# Changing a minibinder against a Gcp-like domain-containing protein

The target is a Gcp-like domain-containing protein: MTVSAAPVTPLSVTLALDTATPFLTLAVSWPGGELERVQEVGRASAERLADETRALFGAAGLPFQAQTIVIGTGPGSYTGVRVGASYALGLARVWGAEVRGVSTLESLVRGDGPQAVSLDARKGNVYSAVYEVSAGTVTDTVQPVARRPLAEFEAELSGLPHWRDPAPSGLALLRAGLAHGAKDWELAYL

The starting minibinder: MTEEERIQREEDEEFIREVKIVFNRFMPDIPPPQFIVEDDILYIKSKDGNLLHKLDLNFFRRK

In silico complex, binder last:
């Protein structure tokens, strides 16, 4: 008896990953749901990235495959951002997936409305941006990504909420990538 | 060798080390691949010499 494999209808599965911060930031979405895992790993992103990504798909009950991969392109850890990008390109080759880039800073937003985000950039500096956020996703850039002194950045905020080194949102990254992720992305080395 | 060439070599070596960590873990059903650098390309090949993947090191370097 021969059983013909049914054609696999492509799932609209999206993987988001960011390795530019001390957090390993992962999210997956599919027609039936979404799931994220954001874990503080310090400098251990490369050691954890492969296993945690497979574990995320396992927890979602999905085959290890996606049609779109969203990456955080930095700024942040120089080594970390390169590792995440190289992994995403490797998966994309195997999966036939598209890779889209989003600034790592777009993953740092919390709640809706105008807000500032920053990551420590050492020596009294931060990587900073100011965004408009709606439905948990960046919709506009009020102040573009820059590396600058923290004190100068904070002096300009005029009462805006400011999230310093927050735990990232993998789902904010994923949604930003689907909405406006760059297909011709470059890594941000500030 | 210039200072810039030495720094780039060190950054490339760090990147390749991290790539090896990642790709050794994400091919559990494939024997450990070979990693070969030639002309600014990192080749990832099967033990039989088949090309599995390649990474352009220039893409990953500081601009």
């Amino acid at each position: 008896m021969t059983v013909s494999a049914a054609p696999v209808t492509p799932l609209s599965v999206t993987l988001a990953l960011d390795t530019a911060t001390p957090f390993l930031t992962l999210a997956v979405s599919w027609p039936g749901g979404e799931l994220e895992r954001v874990q503080e790993v310090g400098r251990a992103s490369a050691e954890r990235l492969a296993d945690e990504t497979r574990a995320l798909f396992g927890a979602a009950g999905l085959p290890f495959q996606a049609q779109t991969i969203v990456i955080g392109t930095g700024p942040g850890s120089y080594t970390g951002v390169r590792v995440g990008a190289s992994y995403a390109l490797g998966l994309a080759r195997v999966w036939g997936a598209e890779v889209r880039g989003v600034s790592t800073l777009e993953s740092l937003v919390r709640g809706d409305g105008p807000q500032a985000v920053s990551l420590d950039a050492r020596k009294g500096n931060v990587y900073s941006a100011v965004y408009e956020v709606s439905a948990g996703t960046v919709t506009d850039t009020v102040q573009p990504v820059a590396r600058r002194p923290l004190a100068e950045f904070e002096a300009e905020l005029s009462g805006l909420p400011h999230w310093r080194d927050p735990a990232p949102s993998g789902l904010a990254l994923l949604r930003a990538g689907l909405a406006h992720g760059a297909k011709d992305w470059e890594l941000a080395y500030l | 060798m210039t200072e810039e060439e030495r720094i780039q070599r060190e950054e490339d070596e760090e990147f390749i080390r991290e790539v090896k960590i990642v790709f050794n873990r994400f091919m559990p059903d494939i024997p450990p691949p070979q990693f070969i650098v030639e002309d600014d390309i990192l080749y990832i090949k099967s033990k039989d010499g088949n090309l599995l993947h390649k990474l352009d090191l220039n893409f990953f370097r500081r601009k």

Every structure and outcome here is a computed prediction, and none comes from a measurement.

1. Glu38, in the binder's first strand, has no lasting contact with the target. Does the p.Glu38Lys variant bind more tightly than the starting design? Yes, it is predicted to bind much more tightly, and it becomes the parent. Lys38 has no lasting contact either, so the contacts do not explain the gain. Reversing the charge might help the binder's fold or its long-range electrostatics.

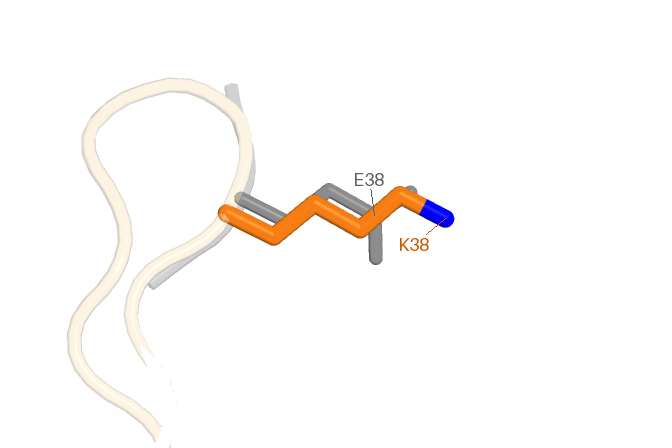
The p.Glu38Lys site, with the old side chain gray and the new one orange; target residues, blue in close-ups, are too distant to appear. Throughout, dashed lines are the polar contacts of just the one model drawn; the description keeps to bonds found in a majority of the models.

2. Val22, in the binder's first helix, rests against target Ala46 and Tyr87. If we make p.Val22Tyr, do we lose affinity? Yes, predicted affinity falls sharply. The tyrosine reaches target Val83, Ser86 and Tyr87 and adds hydrogen bonds, but binder Phe23 loses its packing against Ser86 and Tyr87, as does binder Glu14 against target Thr79. The large ring probably crowds a space that suits valine.

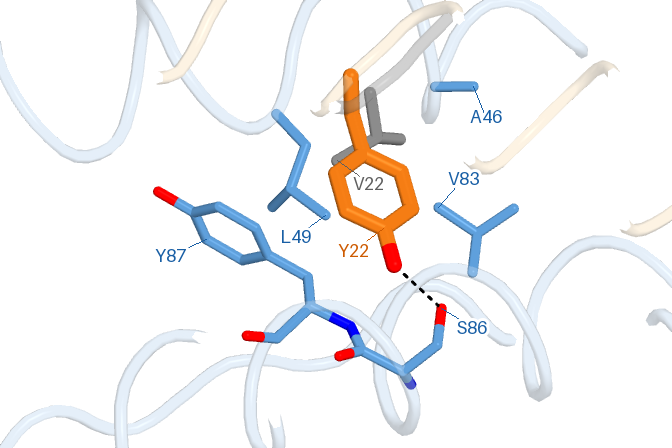
The p.Val22Tyr change with target Ala46, Leu49, Val83, Ser86 and Tyr87.

3. Phe60, in a binder loop, nestles among target Arg82, Ala85, Ser86 and Leu187, with a backbone hydrogen bond to Tyr189. How would binding shift with p.Phe60Trp? It would likely weaken a great deal. Tryptophan keeps those contacts and adds target Leu89, while binder His53 parts from target Arg93. The contacts give no clear explanation, though the larger ring may strain the fit.

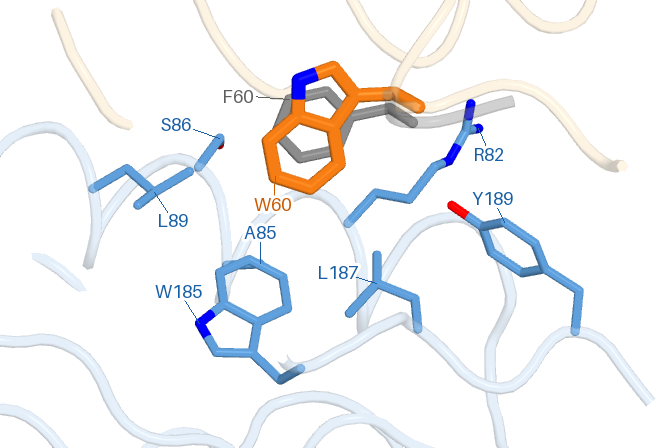
The p.Phe60Trp change with target Arg82, Ala85, Ser86, Leu89, Trp185, Leu187 and Tyr189.

4. Next door in the loop, binder Phe59 lies against target Trp185. Does p.Phe59Ala make the binder stickier? No, it is predicted to be far less sticky. Alanine only grazes target Tyr189, and binder His53 loses a hydrogen bond to the backbone of target Gly90. A methyl group presumably cannot replace the packing between aromatic rings.

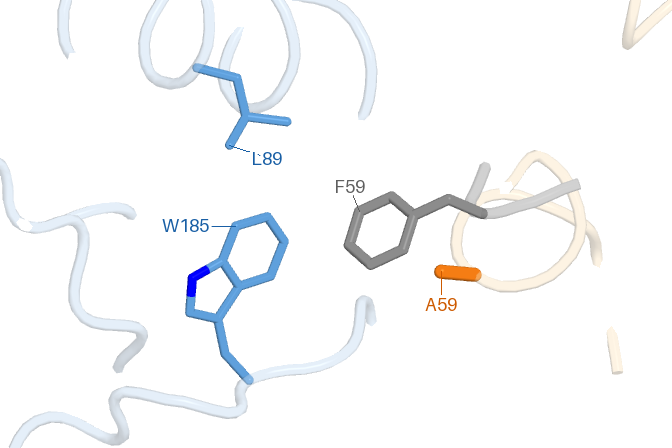
The p.Phe59Ala change with target Leu89 and Trp185.

5. Return to binder Phe60, seated among target Arg82, Ala85, Ser86 and Leu187. Would leaving p.Phe60Lys off the panel mean missing a better binder? No, predicted binding declines steeply. The variant cannot be placed reliably on the target, so its contacts are unknown. A positive charge probably sits badly in a largely nonpolar site beside Arg82.

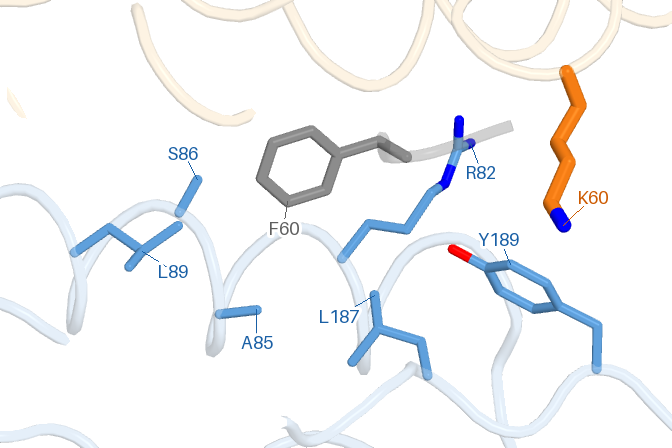
The p.Phe60Lys variant laid onto the parent's pose, with target Arg82, Ala85, Ser86, Leu89, Leu187 and Tyr189.

6. Glu18, on the binder's helix, presses against target Ala46, Thr79 and Val83. Does the p.Glu18Ala variant bind more tightly than the parent? Yes, tighter binding is predicted, and the new parent carries p.Glu18Ala/p.Glu38Lys. Alanine just brushes the same residues, while binder Phe15 gains contact with Val83. The benefit may come from removing a carboxylate from a mostly nonpolar patch; in the starting design it also lies near the like charge of target Glu47.

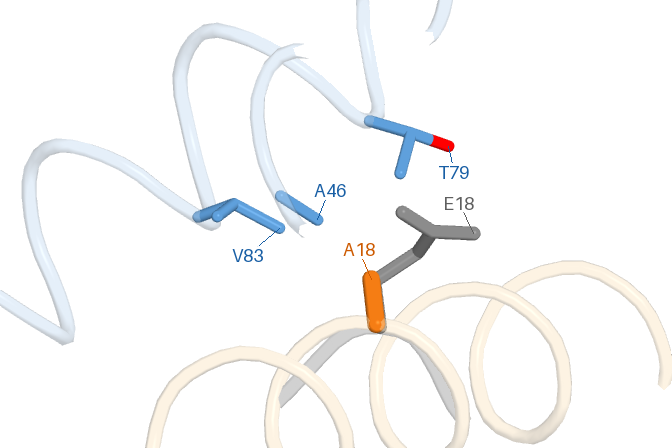
The p.Glu18Ala change with target Ala46, Thr79 and Val83.

7. Earlier in that helix, Glu11 touches target Tyr78 and has a backbone hydrogen bond to Arg82. If we make p.Glu11Phe, do we lose affinity? Yes, computed affinity drops a long way. Phenylalanine keeps those interactions and adds packing against target Arg82 and Tyr189. However, binder Phe15 loses target Val83, and binder Arg62 loses its backbone hydrogen bond to Tyr78. The ring seems to gain its place at its neighbours' expense.

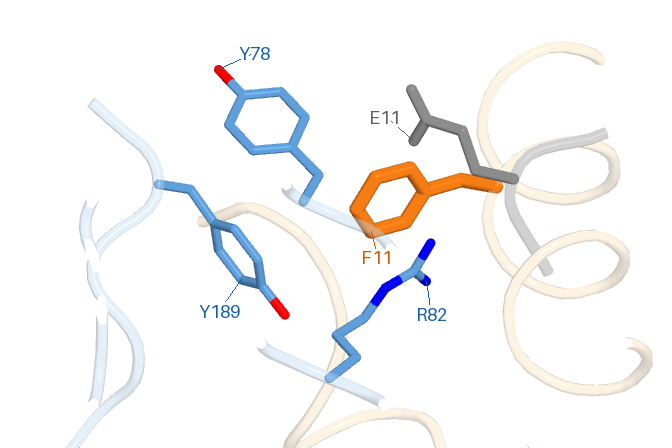
The p.Glu11Phe change with target Tyr78, Arg82 and Tyr189.

8. Asp39 sits in a binder loop without a regular partner on the target. How would binding shift if the binder took on p.Asp39Asn? It would probably stay about the same, and the parent is retained. Asparagine finds no partner either. Removing a negative charge is apparently not helpful everywhere, even next to position 38.

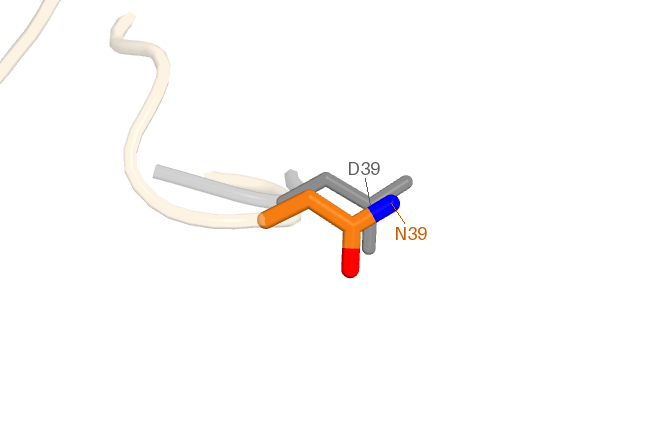
The p.Asp39Asn change, with no target residue near enough to draw.

9. Pro31, another binder loop residue, also makes no persistent contact with the target. Does p.Pro31Ala make the binder stickier? No, it is modelled as about equally sticky, so the parent stands. Alanine likewise stays off the target, and binder Phe15 loses contact with target Val83 at no evident cost. Proline's rigidity appears dispensable here.

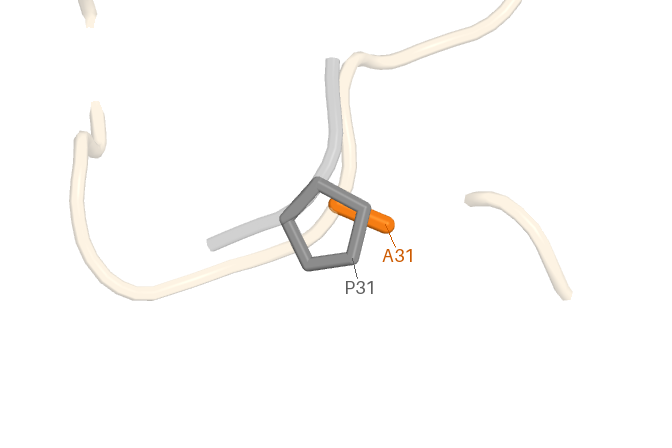
The p.Pro31Ala change, with no target residue within drawing range.

10. Arg62, in the loop at the binder's end, leans on target Tyr78 and Tyr189 and has a backbone hydrogen bond to Tyr78. Would we miss a better binder by passing over p.Arg62Pro? No, predicted binding is far weaker. Proline still touches both tyrosines, but the hydrogen bond disappears, and a new salt bridge from binder Lys63 to target Glu186 does not compensate. Proline lacks an amide hydrogen and restricts the backbone, either of which could account for the loss.

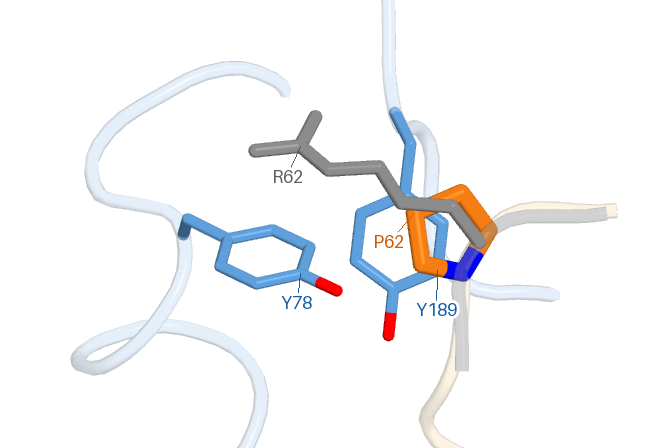
The p.Arg62Pro change with target Tyr78 and Tyr189.

11. Phe26, late in the binder's helix, covers target Tyr87, Gly90, Leu91 and Val94, and its backbone hydrogen-bonds to Arg54. Does the p.Phe26Asp variant bind more tightly than the parent? No, it is predicted to bind much less tightly. Aspartate forms a salt bridge with target Arg54 and touches Ala50 and Tyr87, but gives up Gly90, Leu91 and Val94. Binder Phe15, Pro28 and His53 lose contacts too. Burying this hydrophobic patch seems worth far more than the added charge pair.

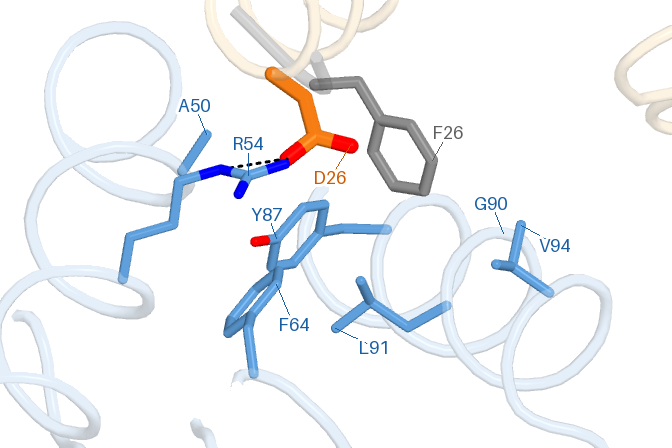
The p.Phe26Asp change with target Ala50, Arg54, Phe64, Tyr87, Gly90, Leu91 and Val94.

12. On the same helix, binder Arg25 forms a salt bridge with target Asp51. If we make p.Arg25Lys, do we lose affinity? No, predicted affinity is roughly kept, though the change is not carried forward. Lysine preserves the bridge and adds a hydrogen bond to the backbone of target Glu47. Either long, positive side chain appears to serve.

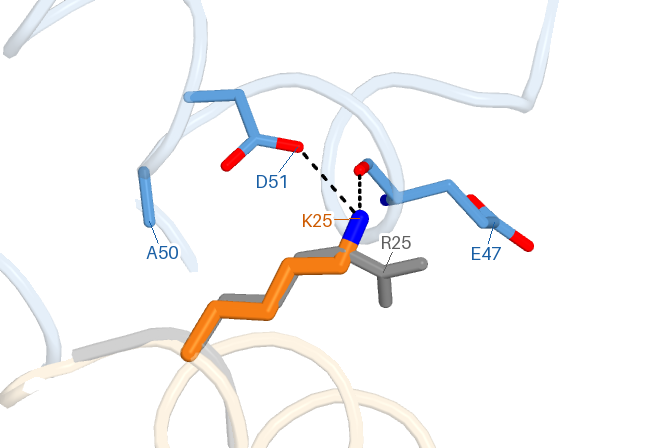
The p.Arg25Lys change with target Glu47, Ala50 and Asp51.

13. Glu14, also on the binder's helix, lies against target Thr79 and hydrogen-bonds to it. How would binding shift with p.Glu14His? It would likely weaken. Histidine maintains both interactions, but binder Glu11 loses its backbone hydrogen bond to target Arg82. Glutamate may offer something beyond the bond to Thr79, perhaps attraction to nearby target Arg43, although no steady salt bridge is modelled.

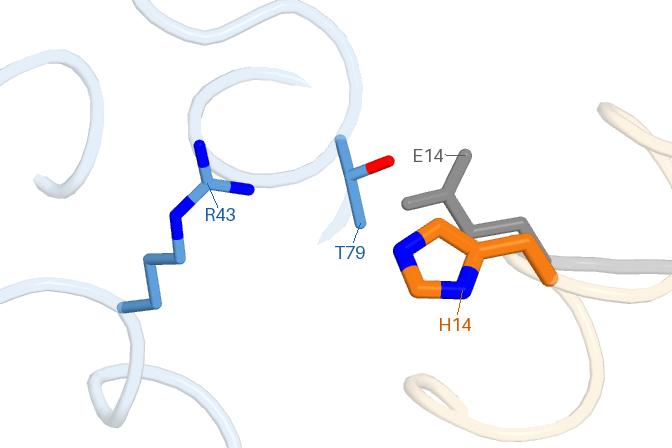
The p.Glu14His change with target Arg43 and Thr79.

14. Stay with binder Glu14 and its hydrogen bond to target Thr79. Does p.Glu14Leu make the binder stickier? No, the prediction is a less sticky binder. Leucine's side chain cannot hydrogen-bond, and it holds no consistent contact with the target. Taken with the histidine result, this suggests that the carboxylate itself matters.

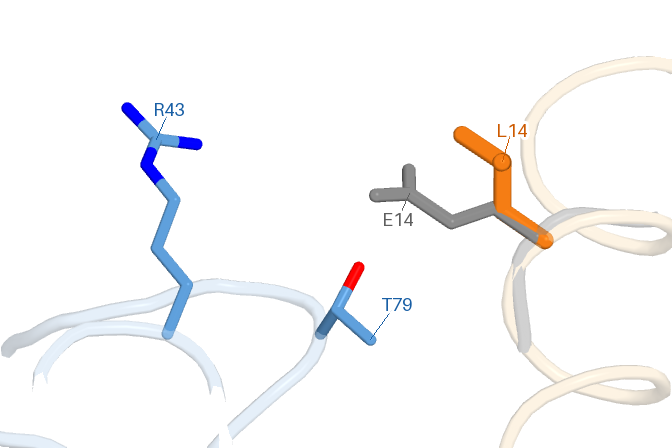
The p.Glu14Leu change with target Arg43 and Thr79.

15. Consider binder Arg25 again, paired with target Asp51. Would dropping p.Arg25Gly from the panel cost us a better binder? No, predicted binding declines. The salt bridge is gone, and the backbone hydrogen bond to target Arg54 passes from binder Phe26 to Gly25. Since lysine is tolerated, the missing charge is a likely cause, and glycine may also loosen the helix.

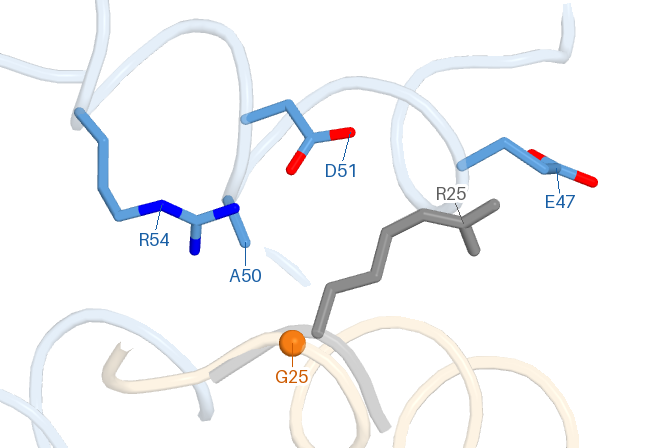
The p.Arg25Gly change with target Glu47, Ala50, Asp51 and Arg54.

The best design is p.Glu18Ala/p.Glu38Lys, which has a confidently modelled interface and is predicted to bind far better than the start: MTEEERIQREEDEEFIRAVKIVFNRFMPDIPPPQFIVKDDILYIKSKDGNLLHKLDLNFFRRK

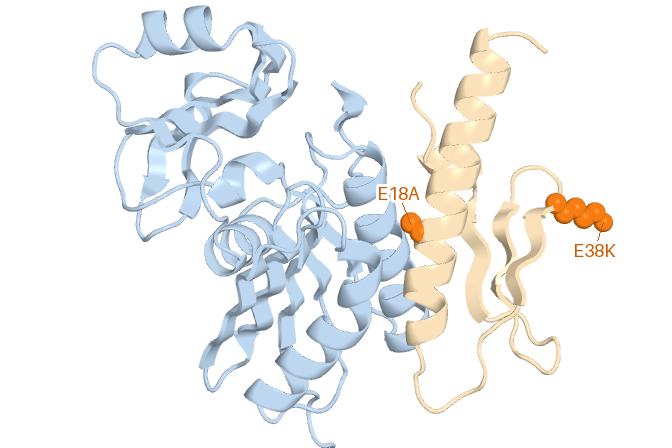
The whole final complex, with the target pale blue, the binder pale orange and the side chains of p.Glu18Ala/p.Glu38Lys as orange spheres.

What, then, does this target want? The predictions favor hydrophobic cover along its helix from Tyr78 to Val94, supplied by binder Phe15, Val22, Phe23 and Phe26, with His53 and Leu55 alongside. They also favor phenylalanine at binder positions 59 and 60, reaching target Trp185 and Leu187. Of these positions, 22, 26, 59 and 60 are tested by changes, while the others rest on modelled contacts alone.

Around that core, the predictions favor a binder with glutamate at 14, a small alanine at 18, a positive side chain at 25 and a backbone able to hydrogen-bond at 62. Lysine at 38 brings a large predicted gain for reasons the contacts leave open. They disfavor bulkier rings at 11, 22 and 60, charges at 26 and 60, loss of the ring at 59, glycine at 25 and proline at 62. In these models, an added contact is a poor trade when it disturbs the packing and hydrogen bonds already in place.